The binder covered a mixed surface on an ArsR family transcriptional regulator from Maridesulfovibrio sp.: helices bearing acidic and aliphatic side chains, neighboring strands with a hydrophobic patch, and adjoining loops. It was a 92-residue minibinder that met this surface with two helices. All structures and outcomes described here were computed, and statements about binding express the predicted quality of the interface, untested by experiment.

Target sequence: MDYPERVAQHLRITILRFLQEEANYALNEDILLDLTVEYAFDRDSSRLRKELRWLEDQGLVELKDVNGLYIATLTKRGSDVANGKKHDGVKKPEPRL

Starting binder sequence: MSAGEREARRKEMLRAVHALSNKLVLEGGGVDNAIRLAKEELEKVEDPALAEAYREYIGSLKRAKGAIDVGLARLRELRIALRREAVRVIFQ

Here is the predicted structure of the unmutated complex.
Amino acid sequence: MDYPERVAQHLRITILRFLQEEANYALNEDILLDLTVEYAFDRDSSRLRKELRWLEDQGLVELKDVNGLYIATLTKRGSDVANGKKHDGVKKPEPRL
Amino acid sequence: MSAGEREARRKEMLRAVHALSNKLVLEGGGVDNAIRLAKEELEKVEDPALAEAYREYIGSLKRAKGAIDVGLARLRELRIALRREAVRVIFQ
Repeated sequence: MDYPERVAQHLRITILRFLQEEANYALNEDILLDLTVEYAFDRDSSRLRKELRWLEDQGLVELKDVNGLYIATLTKRGSDVANGKKHDGVKKPEPRL
Repeated sequence: MSAGEREARRKEMLRAVHALSNKLVLEGGGVDNAIRLAKEELEKVEDPALAEAYREYIGSLKRAKGAIDVGLARLRELRIALRREAVRVIFQ
């Protein structure tokens, strides 16, 4: 697996875990971008949007486009993957400390 | 209050800030859509009184959107401050 795909798979699981920690399992794109930067991803809204669309295509999140800003909501399938269910294209989550 | 209680309350506040931010994004989008629709209708209006009503309506919606945007900016500032406090507590 090459480096860009490895980064993408890491970003995907990170997004799912962020959403899982929310009471309503939802975050808007601006919050997601700030959180990914805090987790040492480059500030790259284009990449974030691409990976959010990939997650929606896989049925792991639902996206609402609010005039060019996504609100992402975790699906039941997305929650299972965040908890460790294997899914091609998503990195296996790290054990909780 | 204990450190554990402070951390629990901080996490609850972060969740509330996130939830309200999502709601304001959604409502702001609704206001933007209403402005766009009203502008499209105003282009078709021939009655001067109705045109003035549309312009007043659009003006009020723009002010409401401005207030929403300010609220989102303040919520982001609070979110960042709450995250920064957590890091400081962990490393003290």

In the starting model, binder helix 1 ran across the target's strands. Its R15 hydrogen-bonded to the backbone of target E21, and H18 hydrogen-bonded to target E22 while resting against E22, L27 and I31. Binder N22, V25 and L26 lay on the strands, and the G29 backbone and N33 bonded to target N67. Helix 2 presented R76, R79 and R83 to the acidic target residues D34 and E38. Each trial was made on, and compared with, the best design up to that point, termed the parent.

Trial 1 introduced S21N in helix 1, and predicted binding was reduced. The serine had only grazed target N28 and I31. The asparagine hydrogen-bonded to N28 and lay against I31, but binder V25, one turn along the helix, lost its contact with N28. The larger side chain may have gained its polar contact at the expense of neighboring packing.

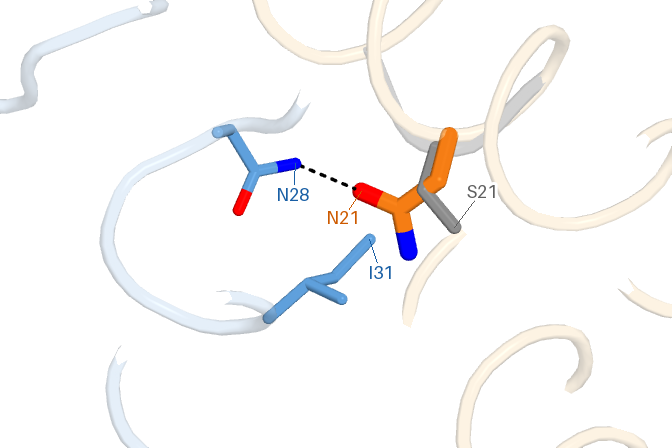
Binder substitution S21N beside target N28 and I31, with the old side chain in gray, the new one in orange and target residues in blue. Dashes in these pictures mark polar contacts in a single prediction; the description keeps to bonds found in a majority of the models.

In trial 2, R15K/I80R came out ahead in the prediction and became the parent. On helix 1, K15 gave up the arginine's hydrogen bond to the backbone of target E21 and made only marginal contact with E21 and E22. On helix 2, where I80 had made no consistent contact, R80 formed a salt bridge with target D34, although it also approached the like charge of target R43. Binder R76 switched from D34 to target D30, moving away from R43, and binder R79 added a salt bridge to D30. A better distribution of positive charge over the two aspartates plausibly explained the gain, but neither substitution was tested alone.

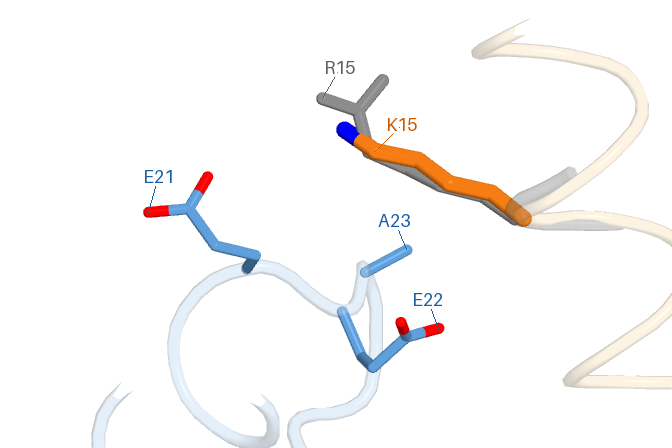
Binder substitution R15K with target E21, E22 and A23.

Trial 3 combined N22L/G29Y, both in helix 1, and was strongly disfavored by the calculation. In the parent, N22 hydrogen-bonded to the backbone of target A26 and N28 and to the N28 side chain, and lay against L27, while the backbone of G29 bonded to target N67. The variant could not be placed reliably on the target, so its contacts were unknown. A leucine side chain cannot replace an amide's hydrogen bonds, and tyrosine needs far more room than glycine; either change could have been responsible.

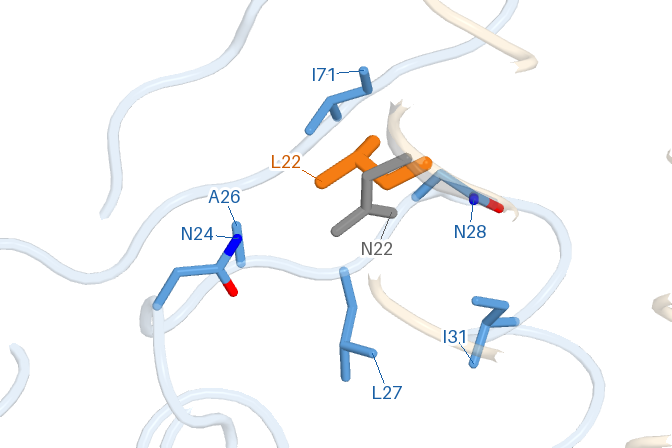
Binder substitution N22L, overlaid on the parent's pose, with target N24, A26, L27, N28, I31 and I71.

The helix 1 pair K15Y/L26I, in trial 4, was predicted to destabilize the complex. Y15 settled against target E22 and A23, where the lysine had made little contact. At position 26, leucine had reached both K64 and I71 of the target, whereas isoleucine kept only I71. Branching closer to the backbone may have shortened the side chain's reach across the strands, although a cost from the tyrosine could not be excluded.

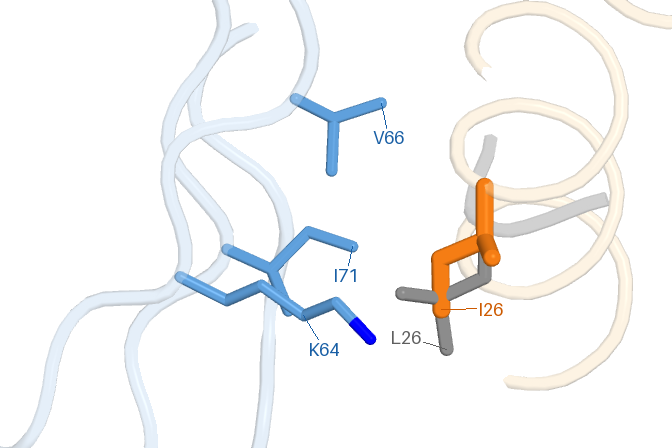
Binder substitution L26I with target K64, V66 and I71.

Trial 5 tested R79K in helix 2, which greatly reduced predicted binding. The arginine had formed salt bridges with target D30 and D34 while lying against I31; the lysine retained only the bridge to D34. Binder R80 also lost its bridge to D34, along with its proximity to target R43, and binder S21 gained a hydrogen bond to target N28. Because the charge was conserved, the loss pointed to geometry: the broad guanidinium group of arginine could apparently span carboxylates a helical turn apart, as the compact amine of lysine could not.

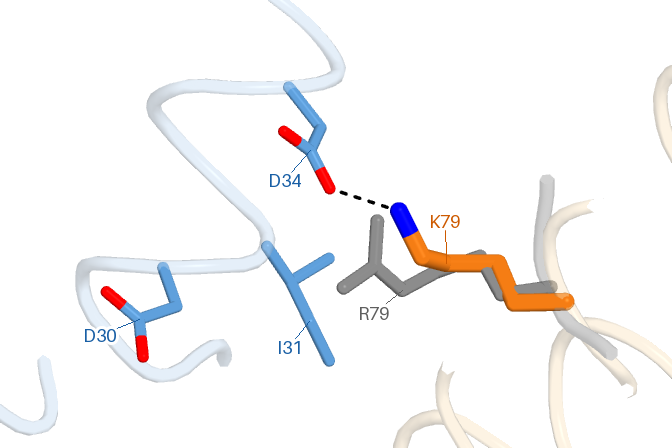
Binder substitution R79K with target D30, I31 and D34.

In trial 6, N22A/L26I came out far behind in the prediction. No dependable bound arrangement was obtained. Alanine removed the amide through which binder N22 had bonded to target A26 and N28, and isoleucine replaced the leucine that had rested on target K64 and I71. Since L26I had still allowed a defined complex in trial 4, loss of the asparagine was the likelier main cause, though it was not isolated.

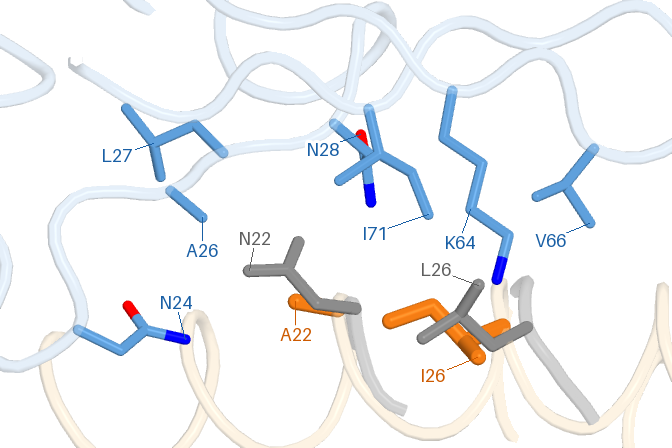
Binder substitutions N22A/L26I with target N24, A26, L27, N28, K64, V66 and I71.

Trial 7, N22V/R79E, altered both helices and was computed to be highly unfavorable. The variant's position on the target was again uncertain, leaving only the parent's contacts to reason from. Valine offered no polar side-chain group to the target strand at A26 and N28, and glutamate put a negative charge where R79 had paired with target D30 and D34. Lost hydrogen bonds and charge repulsion were both plausible causes and could not be separated.

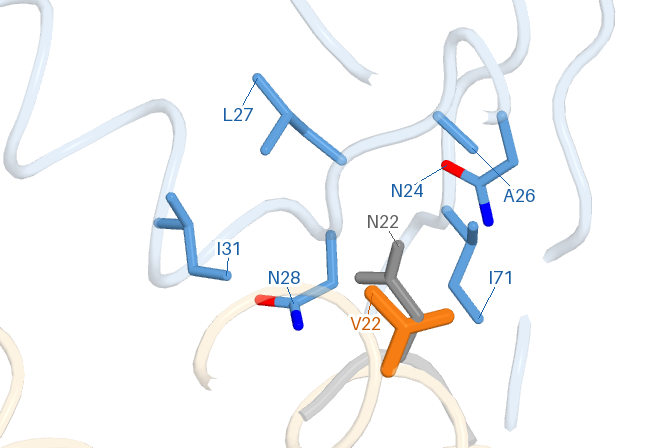
Binder substitution N22V, overlaid on the parent's pose, with target N24, A26, L27, N28, I31 and I71.

Trial 8 placed R83Y in helix 2, and predicted binding was improved. The arginine had lain against target E38 and formed a salt bridge with it. Tyrosine gave up the charge pair but packed against both L35 and E38, and binder R79 gained a hydrogen bond to the backbone of target D30. An aromatic ring seemed well suited to the nonpolar surface formed by the leucine and the methylene groups of the glutamate. The parent now carried R15K/I80R/R83Y.

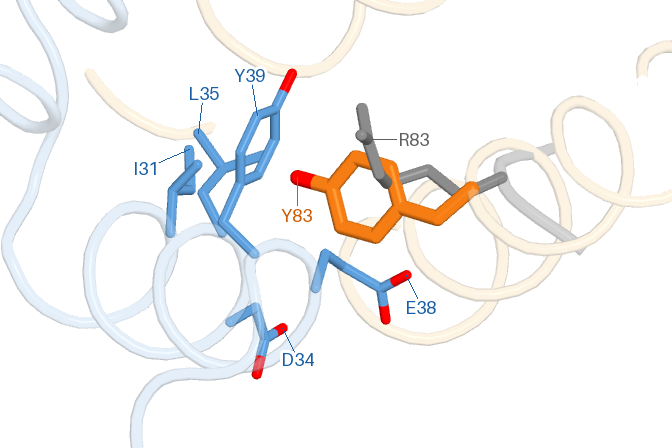
Binder substitution R83Y with target I31, D34, L35, E38 and Y39.

Trial 9 applied S21N to this parent, and the calculation disfavored it. Where serine had skimmed target N28 and I31, asparagine packed against I31, this time without a hydrogen bond to N28. No loss at binder V25 accompanied it, so the packing change seen in trial 1 could not be the general explanation, and the contacts left the penalty unexplained.

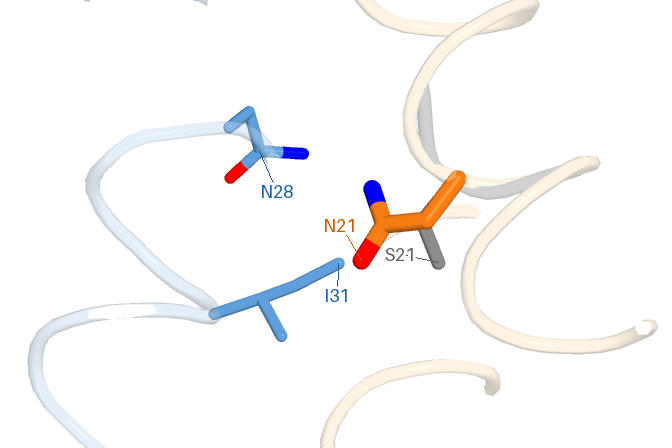
Binder substitution S21N with target N28 and I31.

With G30E in trial 10, predicted binding was essentially unchanged, and the parent was kept. Neither glycine nor glutamate at this helix 1 position made persistent contact with the target, which probably explained why an added negative charge was tolerated.

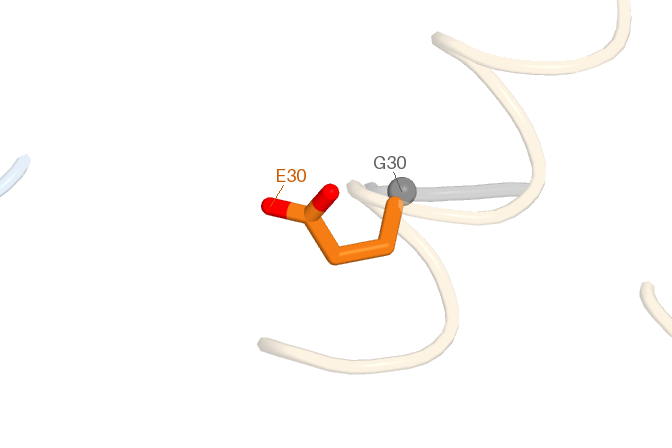
Binder substitution G30E, with no target residue near enough to be drawn.

In trial 11, V25T/Y83F was predicted to destabilize the complex markedly. On helix 1, V25 had nestled among target N28, V66, L69 and I71; threonine, similar in shape but polar, kept only V66 and I71. On helix 2, phenylalanine retained the contact with target E38 but lost L35, and binder R79 no longer bonded to the backbone of target D30. Placing a hydroxyl on the hydrophobic patch was probably costly, but removing the tyrosine hydroxyl may also have contributed.

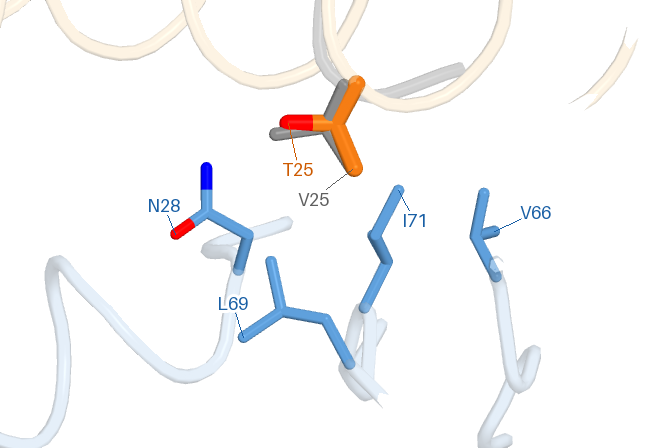
Binder substitution V25T with target N28, V66, L69 and I71.

Trial 12 made the substitution K11R, which came out about level in the prediction and was not carried forward. The exchange preserved a positive charge early in helix 1, and neither side chain engaged the target consistently.

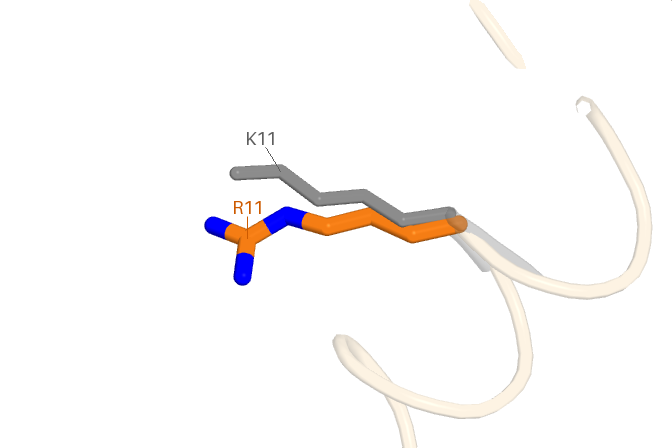
Binder substitution K11R, with no target residue within drawing range.

S60A, in trial 13, was computed to be roughly neutral, leaving the parent in place. This helix 2 position had no stable contact with the target before or after the change, so the serine hydroxyl appeared to contribute little to the interface.

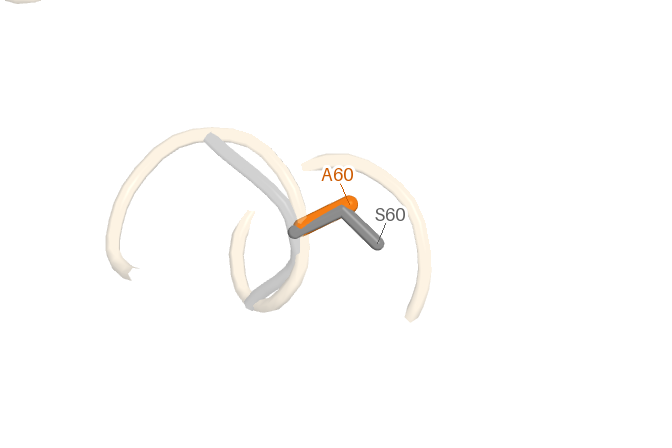
Binder substitution S60A, with no target residue close enough to show.

Trial 14 paired G71D/Y83Q in helix 2 and came out behind in the prediction. Position 71 made no lasting target contact as either glycine or aspartate. Glutamine at 83 only brushed target D34, L35 and E38, in place of the tyrosine's packing on L35 and E38, and the bond from binder R79 to the backbone of target D30 disappeared. Loss of the ring was the more direct explanation, although an effect of aspartate on the binder's own helix remained possible.

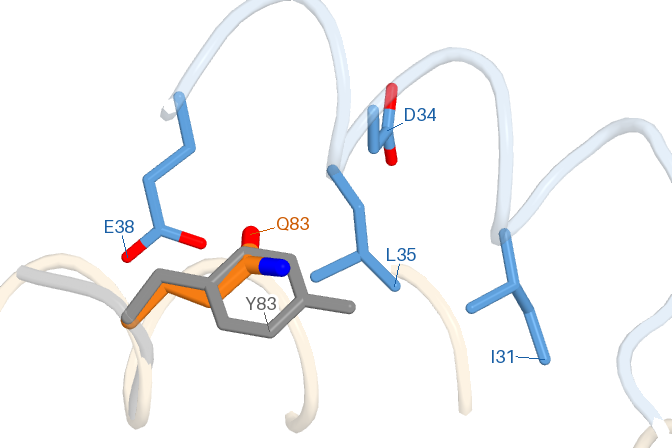
Binder substitution Y83Q with target I31, D34, L35 and E38.

In trial 15, R80K left predicted binding about the same and was not adopted. The arginine had packed against target D34 and formed a salt bridge with it, close to target R43, whereas the lysine scarcely reached D34. Binder R76 moved from target D30 back to D34, near R43, and binder R79 lost its salt bridge to D30. R76 thus seemed able to stand in for R80. The result also cautioned against attributing the gain in trial 2 solely to the rearranged salt bridges, which were largely reversed here at little computed cost.

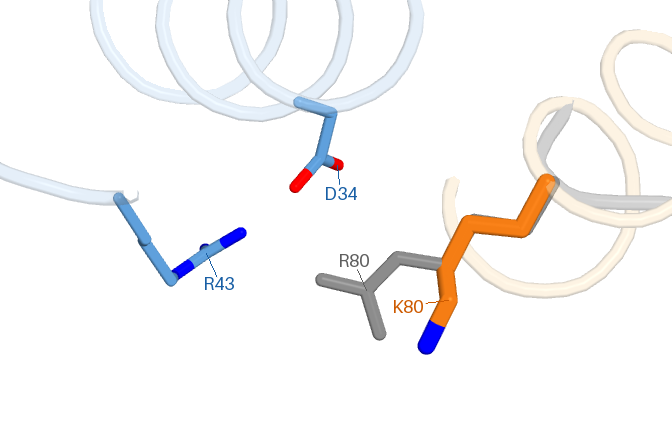
Binder substitution R80K with target D34 and R43.

Trial 16 combined A3E/S21N in helix 1 and was computed to be unfavorable. Position 3, near the binder's amino terminus, had no regular contact with the target in either form. N21 again lay against target I31, replacing the serine's slight contact with N28 and I31. The outcome matched those of S21N alone, suggesting that the asparagine was responsible, although the contacts did not show why.

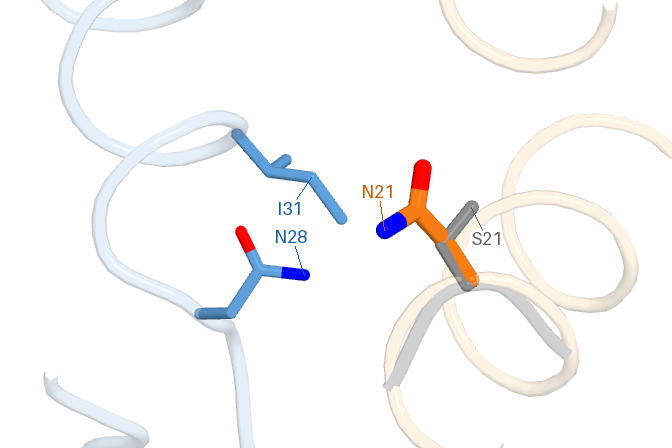
Binder substitution S21N next to target N28 and I31.

For A3E/R10K, in trial 17, the calculation showed no clear preference, and the parent was retained. Neither helix 1 position held a contact with the target before or after substitution. The tolerance of A3E here supported assigning the loss in trial 16 to S21N.

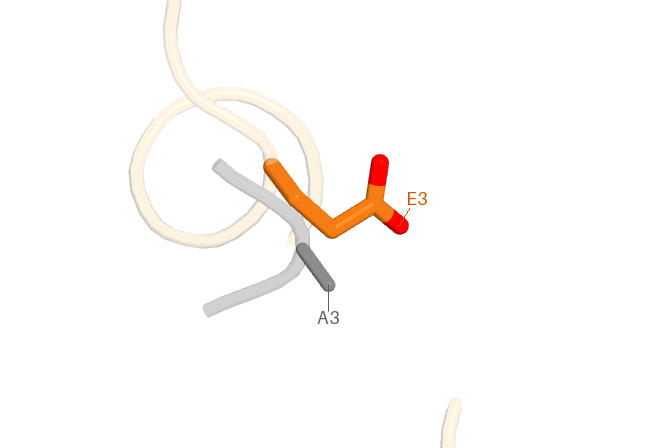
Binder substitution A3E, with no target residue near enough to appear.

The best design overall was that of trial 8, carrying R15K/I80R/R83Y. Its predicted binding was greatly improved over the starting design, and its interface was modelled with confidence.

Final binder sequence: MSAGEREARRKEMLKAVHALSNKLVLEGGGVDNAIRLAKEELEKVEDPALAEAYREYIGSLKRAKGAIDVGLARLRELRRALYREAVRVIFQ

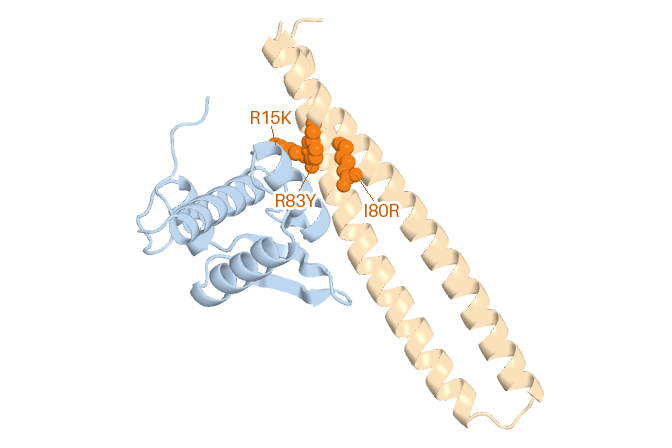
The whole final complex, with the target in pale blue, the binder in pale orange and the side chains of R15K/I80R/R83Y as orange spheres.

On helix 1, the predictions favored polar anchoring alongside hydrophobic packing. Binder N22 supplied an amide to the target strand at A26 and N28, V25 a small nonpolar side chain to the patch of V66, L69 and I71, and L26 the reach to cover K64 and I71. The evidence for each came from paired substitutions. Binder H18, against target E22, L27 and I31, and binder D32, hydrogen-bonded to target N67 in the final model, also took part but were never varied. On helix 2, the predictions favored arginine at 79 to span target D30 and D34, supporting basic residues at 76 and 80, with either arginine or lysine acceptable at 80, and tyrosine at 83 over target L35 and E38.

The changes to avoid, by the same predictions, were asparagine at binder position 21 and lysine at 79 and, less certainly because they came in pairs, nonpolar replacements of N22, threonine at 25, isoleucine at 26, glutamate at 79, and phenylalanine or glutamine at 83. The substitutions tried at positions 3, 10, 11, 30 and 60, none of which engaged the target, offered no computed advantage.